# Mutating a minibinder against a gene transfer agent protein

The target was a gene transfer agent protein from Alphaproteobacteria, possibly a single domain of it. Its binding site was largely helical, with hydrophobic patches bordered by acidic side chains.

Target sequence: MAEVYADWAGRERLFRLDFGRVMEIEEACGKEAIGAIYLRLSSGKFFANEVYQIIRIALIGGGENKVEAKHLMERHFDRTTYMENAALAGDILIALMTGIEEDPTRETGEPEPIRFSEVSQICRVFHMSPEELRRLTYADFVNLVKGLNASGTRRAEPPTEAEFEEILAKYEPEALK

Starting minibinder, 74 residues: DEELFELVRSLIERAREAASSNKSAVRFFDYLMKEAEKVREESKRTGKDARLPLIRIMFRVFQYGSLFGFNPLN

Folding the sequences together gives this model.
């Protein structure tokens, strides 16, 4: 779970994002992919609205009332330096991306926004309610989508036993013991 | 939680069958089955929620099963 404790607007606060909050961030940022926002922030190229929405929504995800979160942003966002706010948003997104696994079956593509069709399909296949889905980590959701897409499409030649053991040594070392 | 465990077990068996010609893969899916059983036993003993650990095992089944043509939707 993406959790950051940081001193902001006068005291230590919890900033937290589950998958549901990530969907809210993407919607609030013009349906921009959260991965694209992360790449821009990690390169030092970020938009003020993105920083604003990440902090606001993560406050709510950390337990702040929606009305009070808006009030805090209105009073304190501009009184905190832009670089401090951007660093906080970056820390939150770093925590969010923790646990996303590399896909050994294909190279990663460009970040894509969360689609309703993916959400609906995952709920059906895994017998999850929408509420259970919203409580996943973002990494869990991304990994589930990658698994479903890998299962449904391209057929490469199956790995040899040696090739599969190399994959396990890199990505699943506990399975070899 | 028992319904989810049975789904996971069924998916592992299907992926294992798809990979049956690769002994290393068969051993890996047997390992995943043992991991799923550990999650289930721990949940029964402690009352801890098993859903997220089981979902993470399903991801690994889909990801590695895809190397052998496994499709959970069929």
């Amino acid at each position: 779970m993406a959790e950051v404790y940081a001193d902001w607007a006068g005291r230590e606060r919890l900033f937290r994002l589950d998958f549901g909050r990530v969907m809210e961030i993407e919607e609030a940022c013009g349906k921009e992919a959260i991965g694209a926002i992360y790449l821009r922030l990690s390169s030092g190229k970020f938009f003020a609205n993105e920083v604003y929405q990440i902090i606001r929504i993560a406050l709510i995800g950390g337990g702040e009332n929606k009305v009070e979160a808006k009030h805090l942003m209105e009073r304190h966002f501009d009184r905190t330096t832009y670089m401090e706010n951007a660093a906080l948003a970056g820390d939150i997104l770093i925590a969010l991306m923790t646990g996303i696994e590399e896909d050994p079956t294909r190279e990663t593509g460009e970040p894509e926004p969360i689609r309703f069709s993916e959400v609906s399909q995952i709920c059906r296949v895994f017998h999850m309610s929408p509420e259970e889905l919203r409580r996943l980590t973002y990494a869990d959701f991304v990994n589930l989508v990658k698994g479903l897409n890998a299962s449904g499409t391209r057929r490469a030649e199956p790995p040899t036993e040696a090739e599969f053991e190399e994959i396990l040594a890199k990505y699943e070392p506990e399975a070899l013991k | 939680d028992e319904e989810l465990f049975e789904l996971v077990r069924s998916l592992i068996e299907r992926a294992r069958e798809a990979a049956s010609s690769n002994k290393s893969a068969v051993r890996f899916f047997d390992y995943l089955m043992k991991e799923a059983e550990k999650v289930r036993e721990e949940s029964k003993r402690t009352g801890k929620d098993a859903r997220l650990p089981l979902i993470r095992i399903m991801f690994r089944v889909f990801q590695y099963g895809s190397l052998f043509g496994f499709n959970p939707l069929n």

All structures and effects on binding were computational judgments of a modelled interface, and none was measured. Each candidate was made from the current lead and compared with it.

## 1. Phe70 to Trp

The Phe70 to Trp variant was predicted to bind on par with the starting design. Either ring at this loop position only grazed target Ser151, and the mutation was not kept.

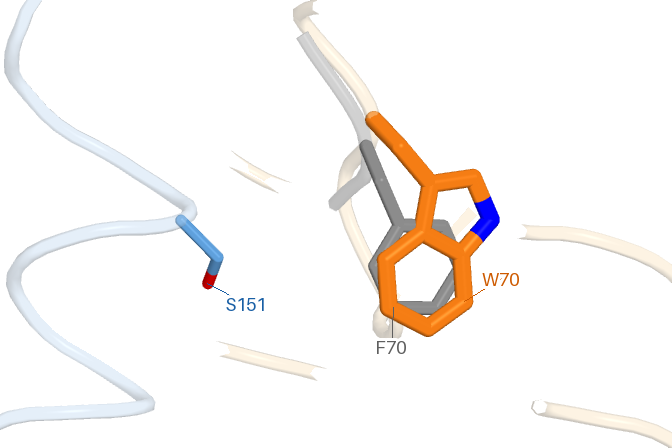
Phe70 to Trp beside target Ser151, with the old side chain gray, the new one orange and target residues blue. Throughout, dashed lines are the polar contacts of just the one model drawn; the description keeps to bonds found in a majority of the models.

## 2. Leu73 to Ser

After Leu73 to Ser, predicted binding was reduced. The loop leucine had rested against target Val125, a hydrophobic contact that a small polar serine would probably lose. The variant could not be placed reliably, and Leu73 stayed.

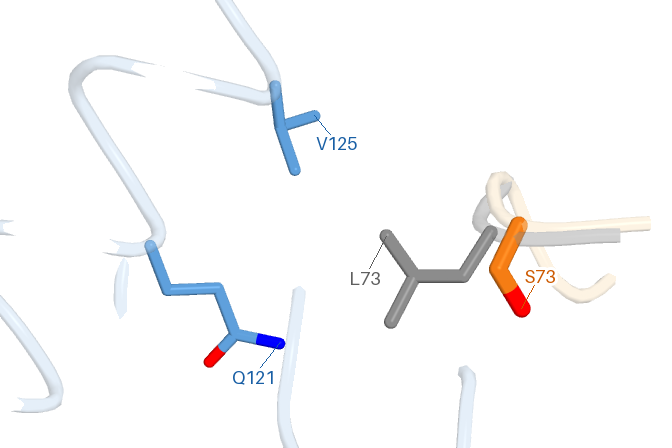
Leu73 to Ser, laid onto the earlier design's pose, near target Gln121 and Val125.

## 3. Leu67 to Tyr

With Leu67 to Tyr, the binder was predicted to bind more tightly. In helix 3, leucine had packed against target Thr105, Pro159 and Phe164. Tyrosine lay against target Arg106, Pro159 and Ile167 and hydrogen-bonded to Glu101 and Asp103. A hydroxyl-tipped ring plausibly suited this boundary between hydrophobic and acidic surface. This candidate became the current lead.

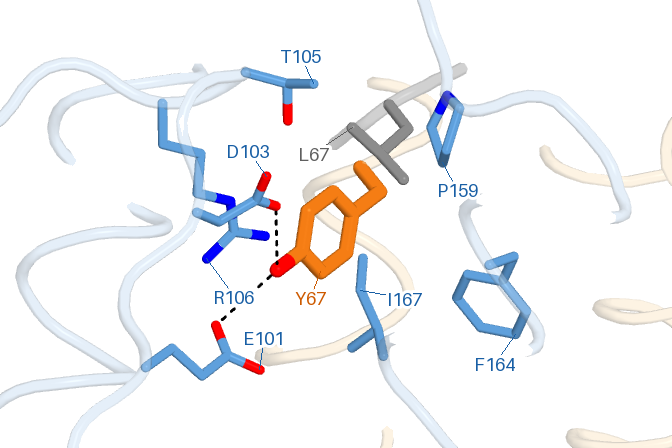
Leu67 to Tyr among target Glu101, Asp103, Arg106, Pro159 and Ile167.

## 4. Ala25 to Leu, Arg51 to Gln, Leu73 to Phe

For Ala25 to Leu, Arg51 to Gln and Leu73 to Phe together, computed affinity fell sharply. Ala25 had touched target Phe164, and Leu73 target Val125, while Arg51 had bonded to target Glu132 and the His127 backbone. Crowding or a lost salt bridge could have been responsible, but no dependable pose emerged to distinguish them. The set was discarded.

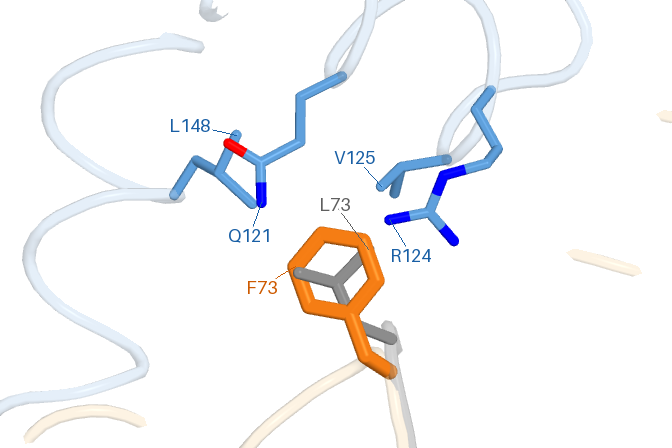
Leu73 to Phe near target Val125 and Leu148.

## 5. Ile57 to Leu, Ser66 to Arg, Tyr67 to Trp

Given Ile57 to Leu, Ser66 to Arg and Tyr67 to Trp, modelled binding dropped steeply. Position 57 made no consistent target contact either way. Ser66 had hydrogen-bonded to target Arg106, whereas arginine brought a like charge close to it. Trp67 lacked tyrosine's bonds to target Glu101 and Asp103. Both changes may have hurt, and nothing was kept.

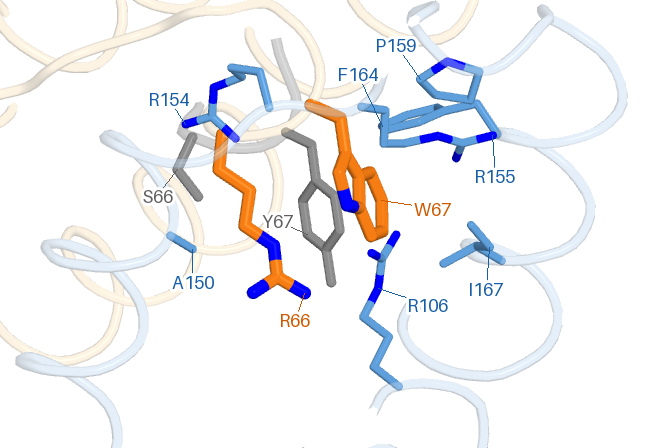
Tyr67 to Trp and Ser66 to Arg near target Arg106, Ala150, Arg155 and Pro159.

## 6. Asn22 to Gln, Phe62 to Trp, Tyr67 to Gln

Once Asn22 to Gln, Phe62 to Trp and Tyr67 to Gln were in the sequence, expected affinity was much lower. Asn22 had hydrogen-bonded to the backbone of target Pro159, Phe62 had covered the patch around target Phe126, and Tyr67 had reached the target's acidic loop. The new arrangement was too uncertain to assign a cause, and the current lead stood.

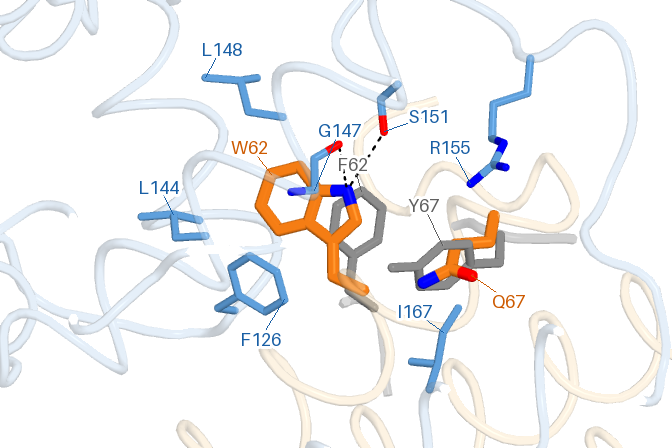
Tyr67 to Gln and Phe62 to Trp near target Phe126, Leu144 and Ile167.

## 7. Phe62 to Trp

The variant with Phe62 to Trp alone had weaker predicted binding than the current lead. Tryptophan still met target Phe126, Leu144 and Leu148 but exchanged Gly147 for Val125. The larger ring perhaps fitted less closely against the target helix, and it was not adopted.

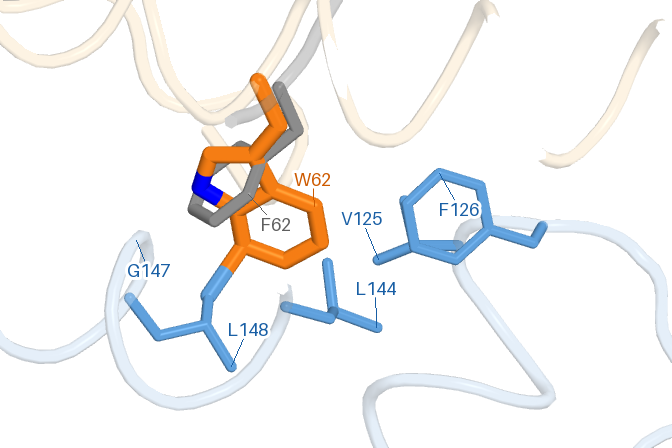
Phe62 to Trp against target Val125, Phe126, Leu144, Gly147 and Leu148.

## 8. Arg60 to Gly

After Arg60 to Gly, computed binding was greatly reduced. Glycine removed the salt bridge to target Glu172 and may also have loosened binder helix 3. With no trustworthy pose, both explanations remained inferences, and Arg60 was retained.

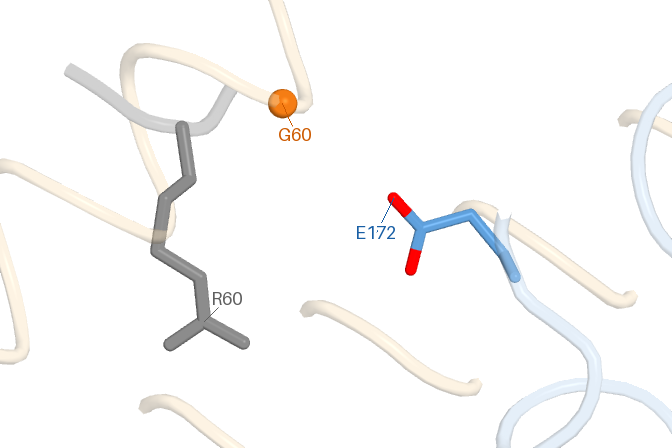
Arg60 to Gly opposite target Glu172.

## 9. Gln63 to Arg

With Gln63 to Arg, the modelled binder held the target more tightly. Glutamine's hydrogen bond to target Glu101 became a salt bridge, and arginine reached target Tyr171 while staying against Asn143. A backbone bond to target Arg106 disappeared, but the charge pairing apparently outweighed it. This candidate became the current lead.

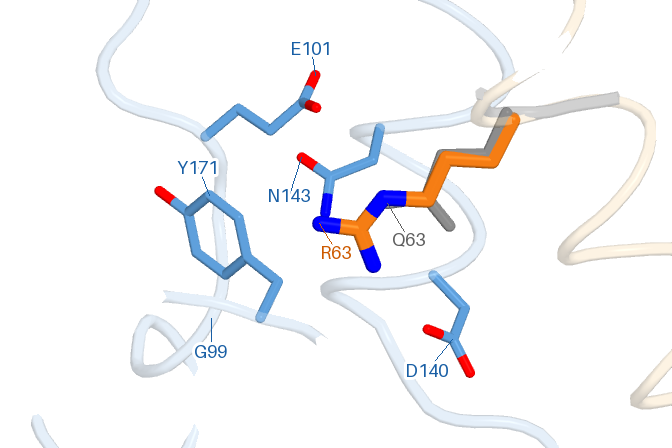
Gln63 to Arg among target Glu101, Asn143 and Tyr171.

## 10. Ser24 to Ala, Tyr31 to His, Phe59 to Ala

For Ser24 to Ala, Tyr31 to His and Phe59 to Ala, predicted affinity stayed level. Ala24 lost a hydrogen bond to target Glu165, and His31 kept target Ala175 but not Glu174. Phe59 had contacted target Ile122, Phe126, Leu136 and Leu144, of which alanine reached only Leu144. These losses did not explain the even result, and the set was not carried forward.

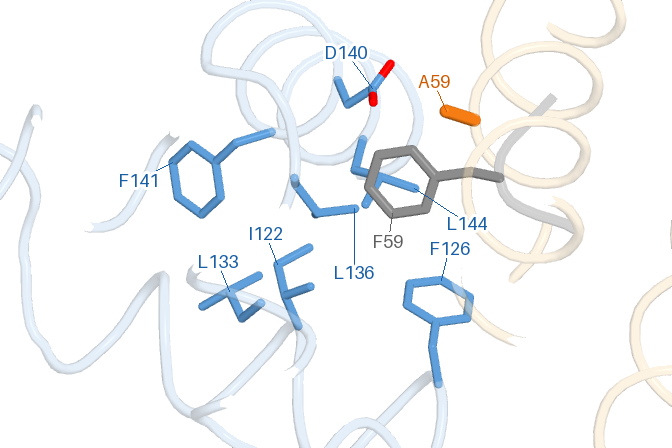
Phe59 to Ala facing target Ile122, Phe126, Leu136 and Leu144.

## 11. Phe62 to Met

Given Phe62 to Met, computed binding dropped. Methionine preserved the contacts with target Phe126 and Leu144 and added Gly147 and Leu148, so the contacts offered no clear reason for the decline. The current lead was unchanged.

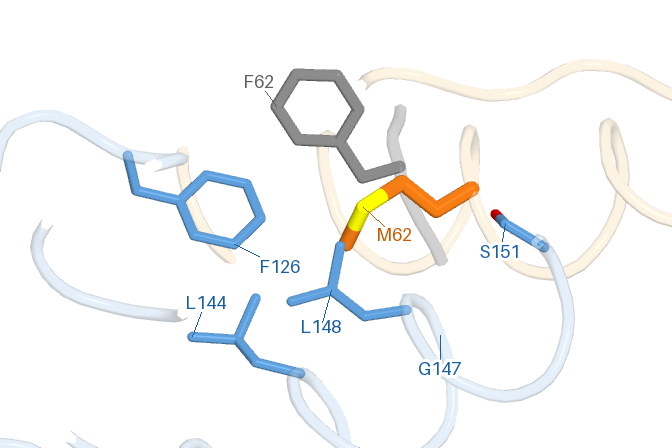
Phe62 to Met against target Phe126, Leu144, Gly147 and Leu148.

## 12. Tyr67 to Met

Once Tyr67 to Met was in place, expected affinity was lower. Methionine lay on target Pro159, Phe164 and Ile167 but made no hydrogen bond to Glu101, and binder Arg63 lost touch with target Asn143 and Tyr171. Hydrophobic packing alone seemed a poor substitute, and tyrosine stayed.

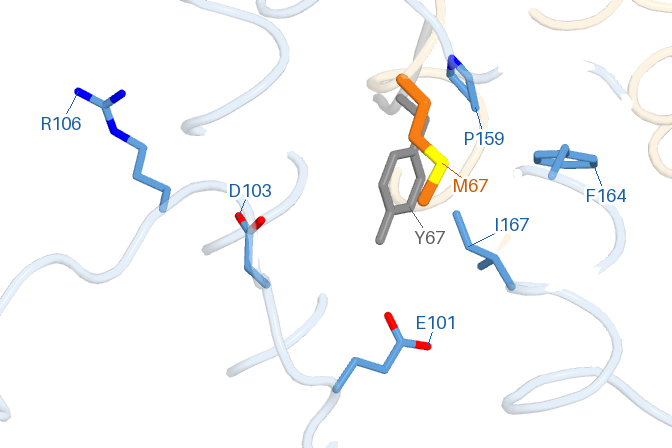
Tyr67 to Met among target Glu101, Pro159, Phe164 and Ile167.

## 13. Ser21 to Asp, Tyr31 to His, Phe62 to Met

The variant combining Ser21 to Asp, Tyr31 to His and Phe62 to Met was predicted to bind far more weakly than the current lead. Asp21 put a negative charge near target Glu161, though it only brushed that residue, and His31 again lost target Glu174. Met62 sat as in candidate 11, while binder Phe59 shifted from target Phe126 and Leu136 toward Glu101 and Asn143. That shift may have cost hydrophobic packing, and the candidate was dropped.

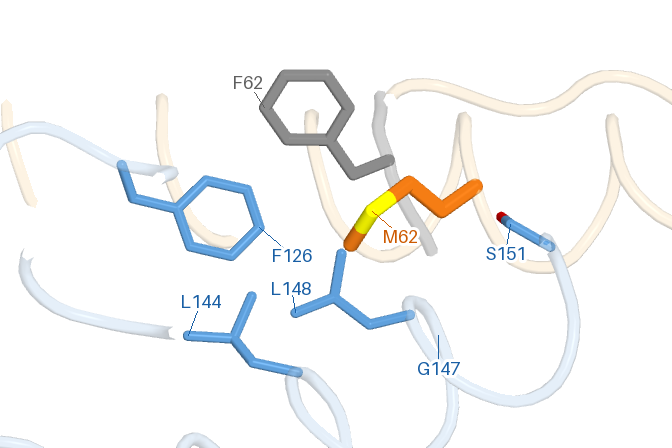
Phe62 to Met beside target Phe126, Leu144, Gly147 and Leu148.

## 14. Lys23 to Gly, Phe59 to Met, Tyr67 to Gln

After Lys23 to Gly, Phe59 to Met and Tyr67 to Gln, modelled binding was reduced. Gly23 kept the backbone bond to target Glu161 but no longer packed against it. Met59 reached only target Asp140 and Leu144, and Gln67 only target Pro159, without the bond to Glu101. Any of these losses could have contributed, and none of the mutations was kept.

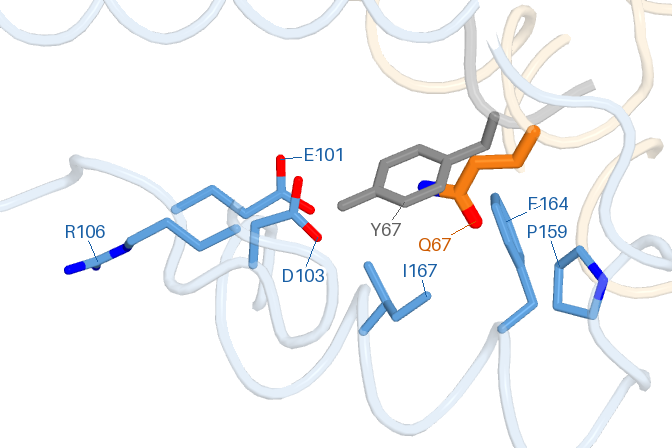
Tyr67 to Gln near target Glu101, Arg106, Pro159 and Ile167.

## 15. Tyr31 to His, Phe59 to Ala, Phe62 to Met

With Tyr31 to His, Phe59 to Ala and Phe62 to Met, the binder was predicted to bind far more tightly. His31 touched target Ala175, Ala59 met target Asp140 and Leu144, and Met62 lay on target Phe126, Leu144 and Gly147. Leu7 and Leu11 of binder helix 1 now reached target Phe126, and binder Ile55 gained target Leu136, although binder Ser66 and Tyr67 let go of target Arg106.

Each mutation had appeared before in candidates that brought no gain, but Ala59 and Met62 had never been paired. Removing both neighbouring rings may have let the binder's helices settle around target Phe126, though no variant isolated that pair from His31. All three mutations passed into the current lead.

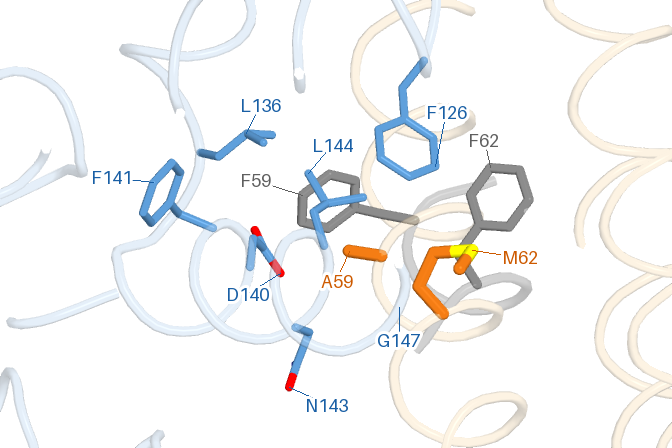
Phe59 to Ala and Phe62 to Met facing target Phe126, Asp140, Leu144 and Gly147.

## 16. Ile55 to Leu, Arg56 to Lys, Pro72 to Asn

For Ile55 to Leu, Arg56 to Lys and Pro72 to Asn, computed affinity stayed level. Leu55 still packed against target Met128, Glu132 and Leu136, and Lys56 preserved the salt bridge to target Asp140. Asn72 gained a backbone hydrogen bond to target Gly147, perhaps offsetting its lost contact with target Leu148. The current lead stood.

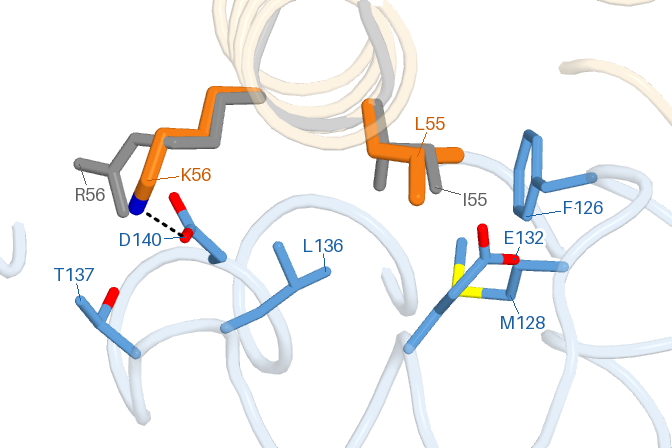
Ile55 to Leu and Arg56 to Lys near target Met128, Glu132, Leu136 and Asp140.

## 17. Tyr67 to Trp

Given Tyr67 to Trp, predicted binding dropped. Tryptophan spread onto target Pro104, Thr105 and Phe164 and hydrogen-bonded to Asp103 instead of Glu101, while binder Arg63 lost target Tyr171. The broader packing apparently did not replace tyrosine's fit and its bond to target Glu101, so Tyr67 remained.

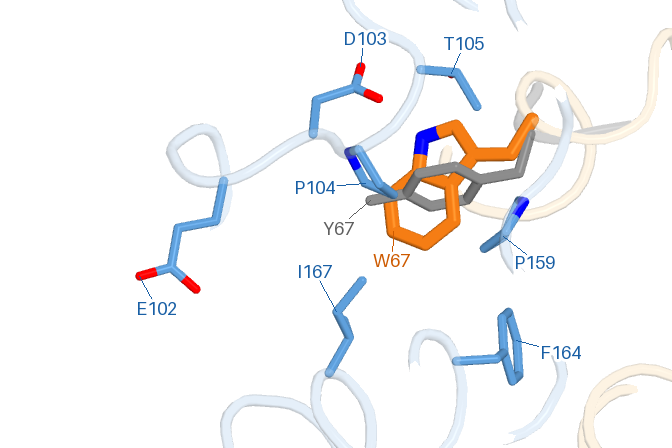
Tyr67 to Trp among target Asp103, Pro104, Thr105, Pro159 and Phe164.

## The final design and what the target wanted

Candidate 15 was the best overall, with far stronger predicted binding than the start. It carried Tyr31 to His, Phe59 to Ala, Phe62 to Met, Gln63 to Arg and Leu67 to Tyr.

Final sequence: DEELFELVRSLIERAREAASSNKSAVRFFDHLMKEAEKVREESKRTGKDARLPLIRIMARVMRYGSYFGFNPLN

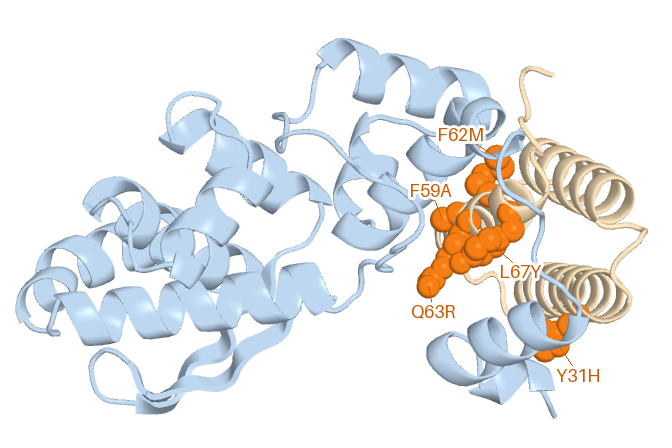
The final complex, with the target pale blue, the binder pale orange and side chains that differ from the start as orange spheres.

The predictions favored hydrophobic side chains around target Phe126, supplied by binder Leu7, Leu11, Met58 and Met62. Met62 was favored only in combination with the small Ala59 and with His31. Binder Leu73 covered target Val125, while binder Phe28, Tyr64 and Phe68 gathered around target Phe164.

Along the acidic border, the favored design paired binder Arg27, Arg51, Arg56, Arg60 and Arg63 with target Glu165, Glu132, Asp140, Glu172 and Glu101, respectively, and lysine appeared tolerable at 56. At binder position 67, the predictions preferred tyrosine, the only residue tried there that combined packing with a hydrogen bond to target Glu101.

They disfavored glycine at binder position 60, serine at 73, tryptophan at 62, and tryptophan or methionine at 67. Less certainly, they argued against a positive charge at position 66, beside target Arg106.